Side-chain substitutions in a minibinder directed at FabZ

The starting design was a 65-residue minibinder that laid two helices against its target, the 3-hydroxyacyl-[acyl-carrier-protein] dehydratase FabZ, an enzyme of bacterial fatty acid synthesis.

Target sequence: MSEELTNEEKLSFDILGIMKLLPHRYPFLLVDRITECAPAKYIKGYKNITMNEDLFNGHFPNNPIFPGVLQVEALAQISACTLLVKPEYAGKLVLFAGIDNVRFKRVVRPGDRLDFYVEVTKIKGPFGKTKCVASVDGEVACEAELMCALQ

Starting binder sequence: GSEEEIMLKIDIGGAKWVIRVKRRRYEKVKNSKDRSDALLAAIAVRIKTYEKLLRDLQRQLAAVQ

The binder's first helix ran from target Phe104 and Val107, past Val69, to Phe28. Its second helix lay along the target strand containing Phe96 and Ile99, while binder Lys22, Arg46 and Tyr50 converged on target Glu73. All structures and changes in binding described here were computed, not measured. Each mutant was made from, and compared with, the best design so far, termed the incumbent.

1. Val18Arg is best thought of as a large downgrade to predicted binding. In the binder's first helix, valine had rested against target Val69 and Leu70, whereas the arginine mutant could not be placed reliably on the target. A long, charged side chain was probably ill suited to this hydrophobic patch.

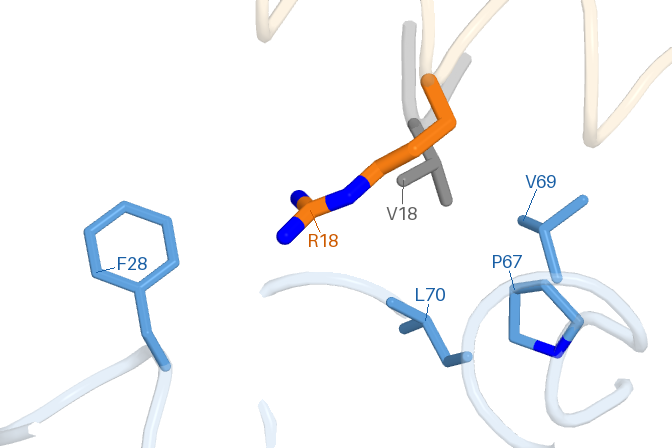
Val18Arg beside target Phe28, Pro67, Val69 and Leu70, with the old side chain in gray, the new one in orange and target residues in blue. Dashes in these pictures mark polar contacts in a single prediction; the description keeps to bonds found in a majority of the models.

2. Our calculations indicated that Ile10Met was roughly neutral toward complex formation. Methionine kept the contacts of this first-helix position with target loop residues Phe60 and Ile65 and added a backbone hydrogen bond to target His59, while binder Leu53 lost contact with target Val69. Either hydrophobic side chain seemed adequate, and isoleucine was retained.

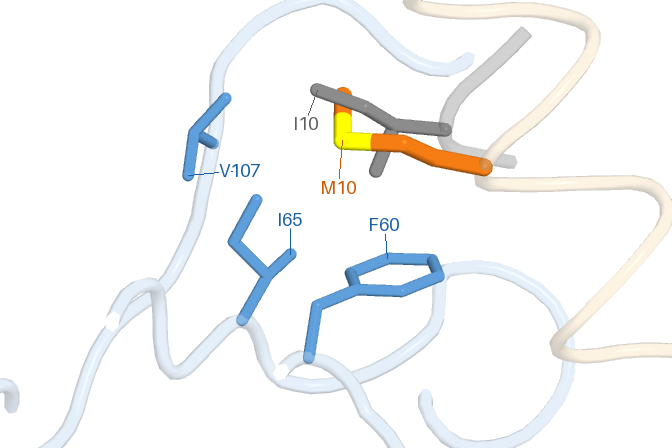
Ile10Met beside target Phe60, Ile65 and Val107.

3. The predicted affinity of the Asp11Glu mutant, set against the incumbent, came out ahead. Aspartate, in the first helix, had lain against target Phe104. Glutamate kept that contact and formed a hydrogen bond to the backbone of target Gly68, and binder Met7 also came to touch Phe104. The extra methylene plausibly brought the carboxylate within reach of the target main chain. This mutant became the incumbent.

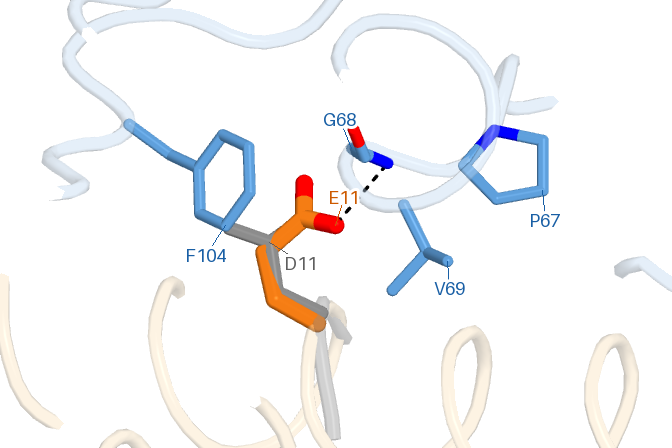
Asp11Glu with target Pro67, Gly68, Val69 and Phe104.

4. In mutant Val21Thr, modelled target binding was preserved. The first-helix valine had only grazed target Phe28, and threonine, similar in shape but more polar, made no persistent contact. With so little apparently at stake, the exchange cost little, and the incumbent stood.

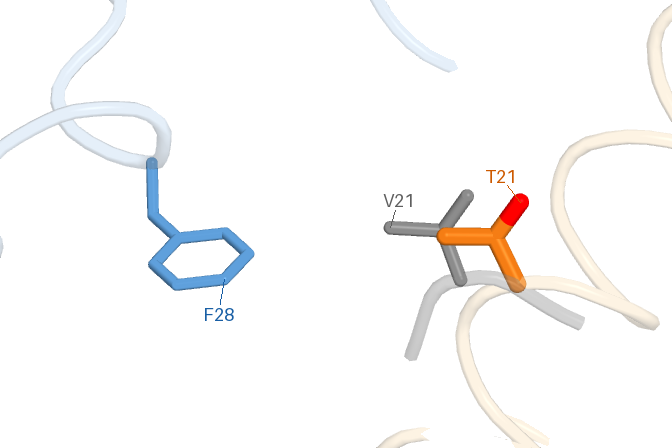
Val21Thr near target Phe28.

5. The binder bearing Arg25Asp was predicted to engage the target about as tightly as the incumbent. Arginine had leaned on target Phe28 from the first helix; aspartate scarcely reached the ring, but binder Lys22 gained contact with it. That compensation may explain why a charge reversal was tolerated. The substitution was not kept.

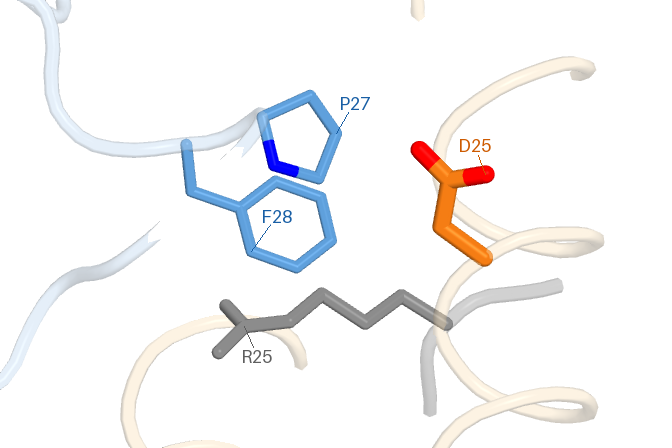
Arg25Asp near target Pro27 and Phe28.

6. Glu11Lys amounted to a severe downgrade to computed binding. The binder's glutamate had touched target Phe104 and hydrogen-bonded to the Gly68 backbone, but with lysine no dependable arrangement of the complex emerged. Lysine carries the opposite charge and its ammonium group cannot accept a hydrogen bond, which probably made it a poor partner for a backbone amide.

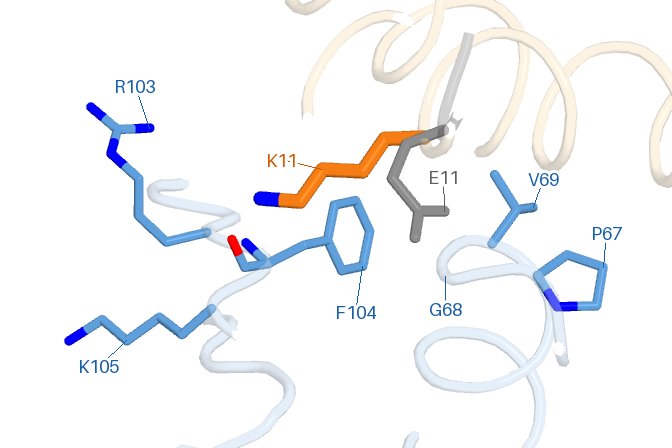
Glu11Lys, laid onto the earlier design's pose, with target Pro67, Gly68, Val69, Arg103, Phe104 and Lys105.

7. Our calculations indicated that Ala15Trp strongly disfavored complex formation. Alanine, in the first helix, had made only glancing contact with target Val69, and the mutant's position on the target was too uncertain for contacts to be assigned. The indole presumably found no room, a reminder that a light contact need not imply space for a larger residue.

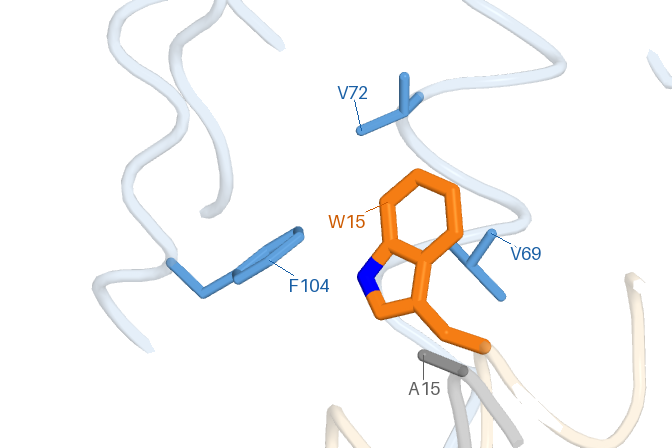
Ala15Trp with target Val69, Val72 and Phe104.

8. Set against the incumbent, the computed affinity of the Glu11Val mutant came out behind. Valine still met target Phe104, but the hydrogen bond to the target backbone at Gly68 was gone. Nonpolar contact alone appeared unable to replace the polar interaction at this binder position.

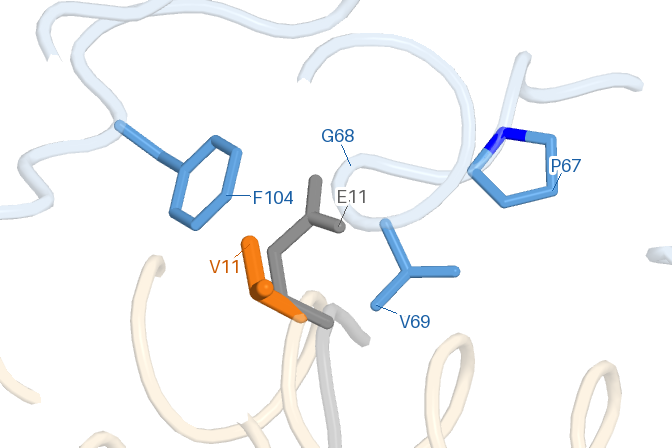
Glu11Val with target Pro67, Gly68, Val69 and Phe104.

9. In mutant Met7Trp, predicted target binding was diminished. Methionine, early in the first helix, had contacted target Phe104, Arg106 and Val107; tryptophan held on to Arg106 and Val107 but lost Phe104. A flexible chain may have followed this loop surface better than a rigid ring system could, and methionine stayed.

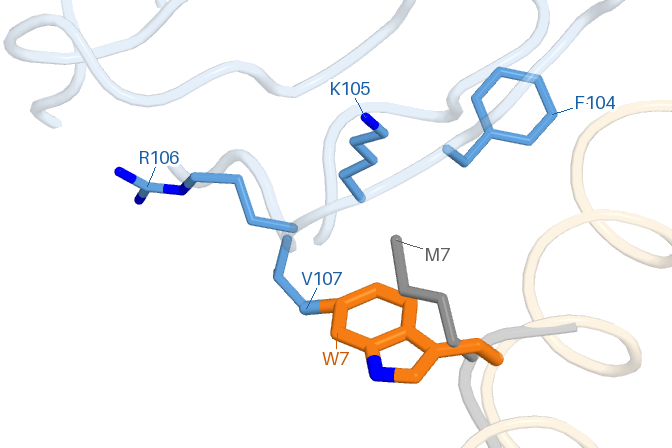
Met7Trp beside target Phe104, Lys105, Arg106 and Val107.

10. The binder bearing Thr49Tyr was expected to hold the target about as tightly as the incumbent, in which this second-helix threonine lay against target Ile99. Tyrosine instead contacted target Phe96 and Ala97 and hydrogen-bonded to the Phe96 backbone. Elsewhere, binder Trp17 gained a hydrogen bond to the backbone of target Gly58, and binder Gln60 both touched and hydrogen-bonded to target Arg103. The contacts did not explain why these additions brought no net benefit. Threonine was retained.

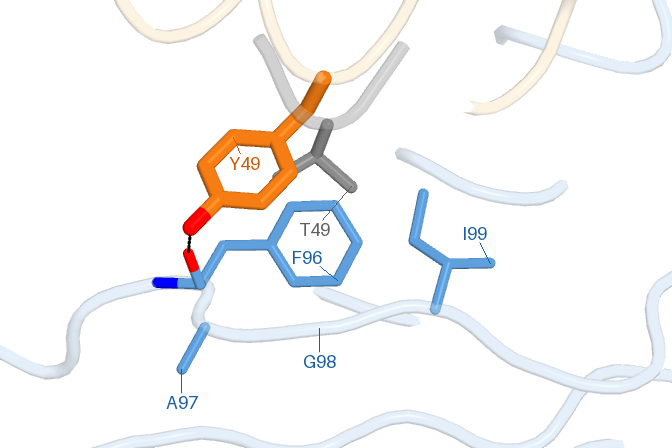
Thr49Tyr along target Phe96, Ala97, Gly98 and Ile99.

11. Arg46Ser can be regarded as a large upgrade to predicted binding. Arginine, in the second helix, had formed a salt bridge with target Glu73, whereas serine only brushed Glu73 and Phe96. Contacts along the first helix changed too: relative to the incumbent, binder Ile10 gained packing with target Phe60 and Pro67, and binder Glu11 with target Gly68. Meanwhile binder Met7 parted from target Arg106 and Val107, and binder Val18 from target Val69. Removing a bulky side chain may have let the binder settle into a fit worth more than the salt bridge. Asp11Glu+Arg46Ser became the incumbent.

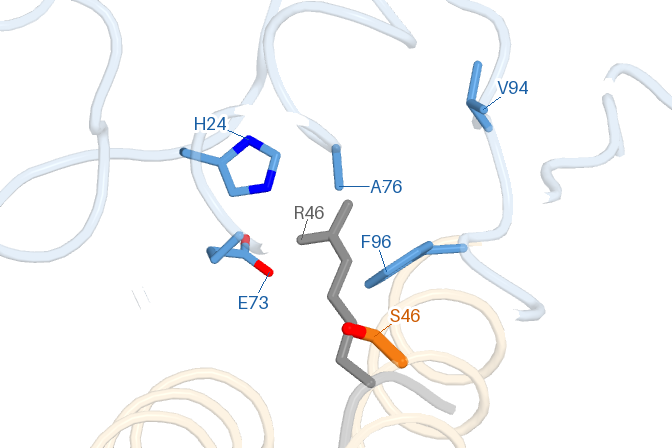
Arg46Ser with target His24, Glu73, Ala76, Val94 and Phe96.

12. According to our calculations, Val45Glu heavily disfavored complex formation. The second-helix valine had sat against Leu95 and Ala97 of the target strand, while glutamate merely skimmed Phe96 and Ala97. Binder Thr49, a helical turn away, also lost its packing against target Ala97 and its hydrogen bond to that residue's backbone. The cost of placing a charge on a nonpolar surface probably loosened this stretch of the interface.

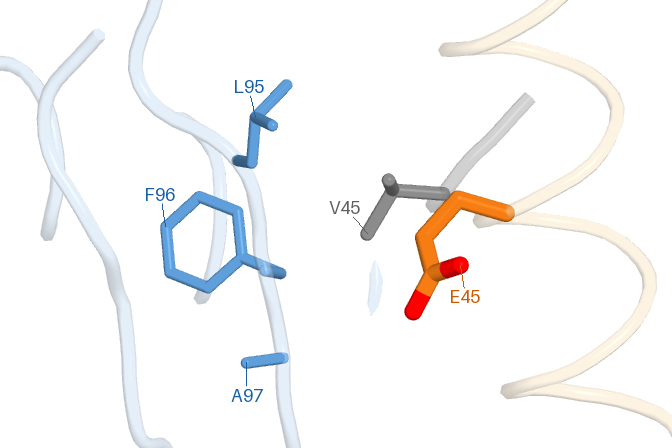
Val45Glu beside target Leu95, Phe96 and Ala97.

13. The modelled affinity of the Trp17Tyr mutant came out ahead of the incumbent's. Tyrosine preserved the contacts that the first-helix tryptophan had made with target Phe28, Leu55 and Leu70, and added a hydrogen bond to target Asp54. A phenol seemed well matched to this site, offering a ring to the hydrophobic residues and a hydroxyl to the neighboring carboxylate. The substitution was carried forward into the new incumbent.

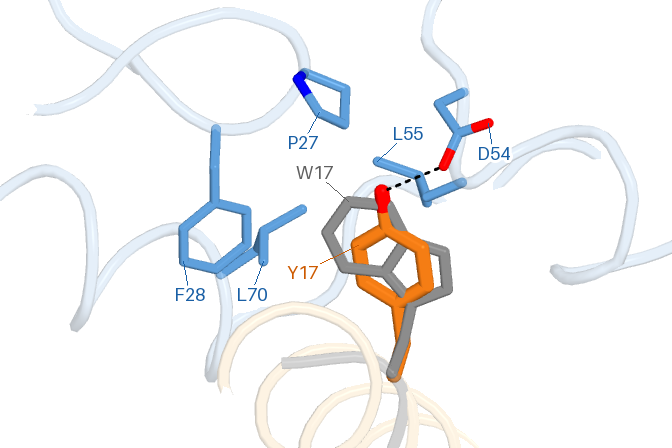
Trp17Tyr among target Pro27, Phe28, Asp54, Leu55 and Leu70.

14. In mutant Glu11Ala, computed target binding was greatly diminished. By this stage the binder's glutamate nestled against target Pro67, Gly68, Val69 and Phe104, hydrogen-bonding to the backbone of both Gly68 and Val69. Alanine reached only Phe104. The hydrogen bonds from binder Ile10 to target His59 and from binder Tyr17 to target Asp54 also disappeared, suggesting that glutamate helped position much of the first helix.

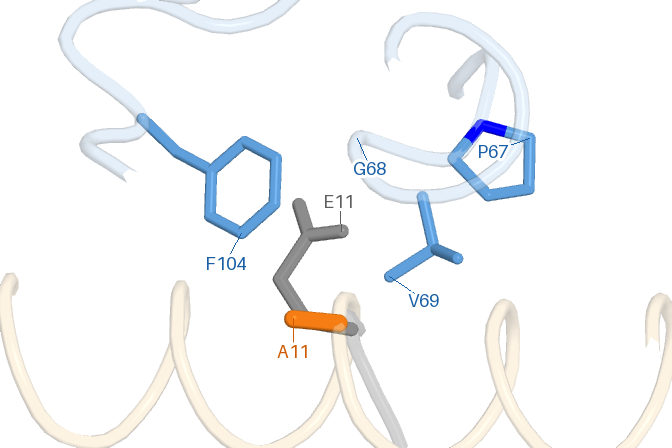
Glu11Ala with target Pro67, Gly68, Val69 and Phe104.

15. The binder bearing Leu39Tyr was predicted to engage the target about as tightly as the incumbent did. Like leucine, tyrosine at this second-helix position lay against target Leu93, and it also reached target Pro23, while binder Tyr17 gained packing with target Asp54. The site apparently accommodated a larger ring without rewarding it, and leucine remained.

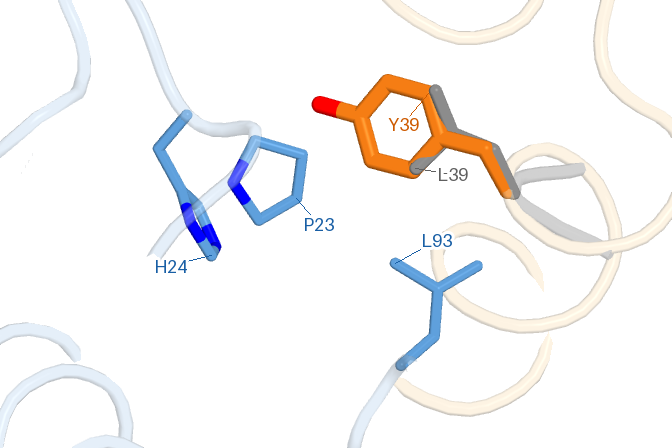
Leu39Tyr near target Pro23, His24 and Leu93.

16. Glu11Pro represented a major downgrade to expected binding. Of glutamate's contacts, proline kept only that with target Phe104. Binder Ile10 lost its backbone hydrogen bond to target His59 and its contact with Pro67, and binder Tyr17 lost its bond to target Asp54, although binder Val18 regained target Val69. Proline may have distorted the helix, but the similar result with alanine suggested that losing the glutamate side chain was explanation enough.

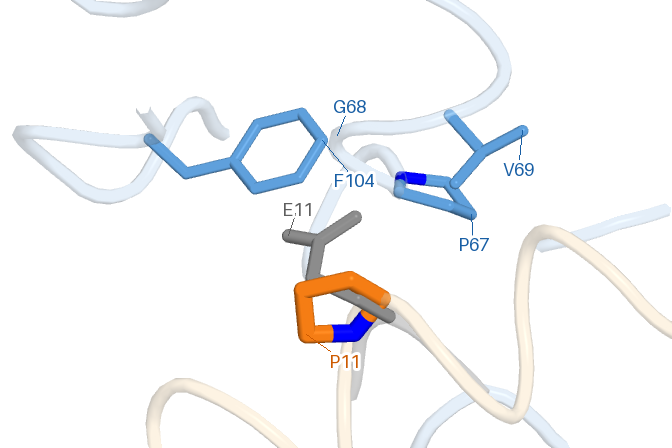
Glu11Pro with target Pro67, Gly68, Val69 and Phe104.

17. Our calculations indicated that Ile10Pro disfavored complex formation. Proline maintained the backbone hydrogen bond to target His59 and the contacts with Phe60 and Ile65, but no longer touched target Pro67. Its shorter reach, perhaps together with its poor fit to a helical backbone, could account for the loss, given that the longer methionine had been tolerated in the starting design.

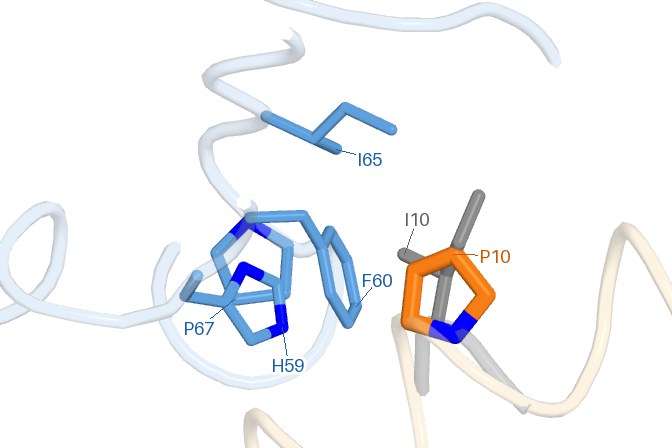
Ile10Pro beside target His59, Phe60, Ile65 and Pro67.

18. The predicted affinity of the Gln60Glu mutant, set against the incumbent, came out even. Neither glutamine nor glutamate, near the end of the binder's second helix, made lasting contact with the target. The added charge probably lay too far from the interface to matter, and it was not adopted.

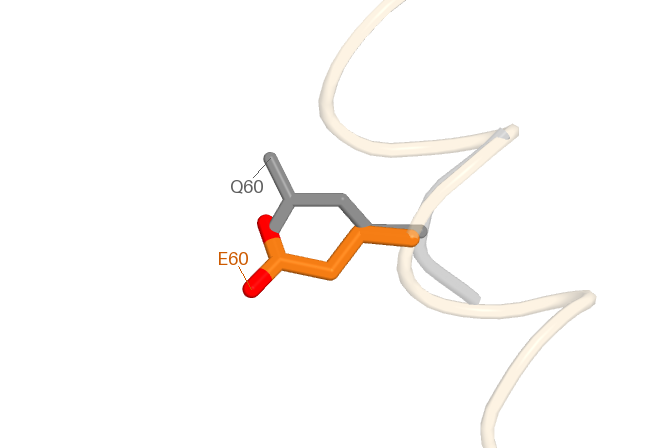
Gln60Glu, with no target residue close enough to be drawn.

19. In mutant Leu39Lys, modelled target binding was sharply diminished. Lysine contacted target Leu93 just as leucine had, so the contacts alone did not explain the result. Since tyrosine was tolerated at this binder position, the penalty may have come from bringing a positive charge against a hydrophobic neighbor.

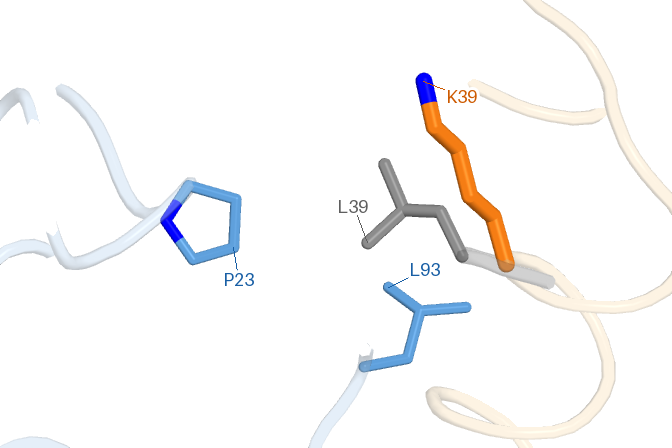
Leu39Lys near target Pro23 and Leu93.

The best design overall was Asp11Glu+Trp17Tyr+Arg46Ser. It ranked far above the starting design in predicted binding, and its interface was modelled with confidence.

Final binder sequence: GSEEEIMLKIEIGGAKYVIRVKRRRYEKVKNSKDRSDALLAAIAVSIKTYEKLLRDLQRQLAAVQ

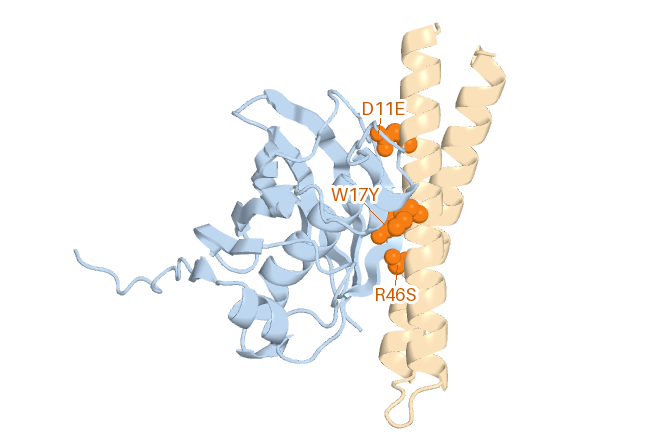
The whole final complex, with the target in pale blue, the binder in pale orange and the side chains of Asp11Glu+Trp17Tyr+Arg46Ser as orange spheres.

Taken together, the predictions favored a binder that covered the hydrophobic surface of FabZ and added precisely placed hydrogen bonds. On the first helix, the clearest preference was for glutamate at position 11, which reached the target backbone at Gly68 and Val69; aspartate, valine, alanine, lysine and proline all fared worse. Position 17 favored tyrosine over tryptophan, with its ring among target Phe28, Leu55 and Leu70 and a hydrogen bond to Asp54. Around these, the models preferred a flexible methionine at binder position 7, isoleucine or methionine at 10, a small residue at 15 and a compact hydrophobic one at 18.

On the second helix, the predictions favored a small serine over arginine at position 46, even at the price of a salt bridge, together with valine at 45 and an uncharged leucine or tyrosine at 39. Threonine and tyrosine served about equally at 49, against the target strand. Binder Lys22 and Tyr50 engaged target Glu73, and binder Leu53 covered target Val69 and Ile99, although these positions were not varied. The substitutions tried at binder positions 21, 25 and 60 made little difference. The changes to avoid, as far as the predictions went, were positive charge at 11, 18 or 39, negative charge at 45, tryptophan at 7 or 15, and proline at 10 or 11.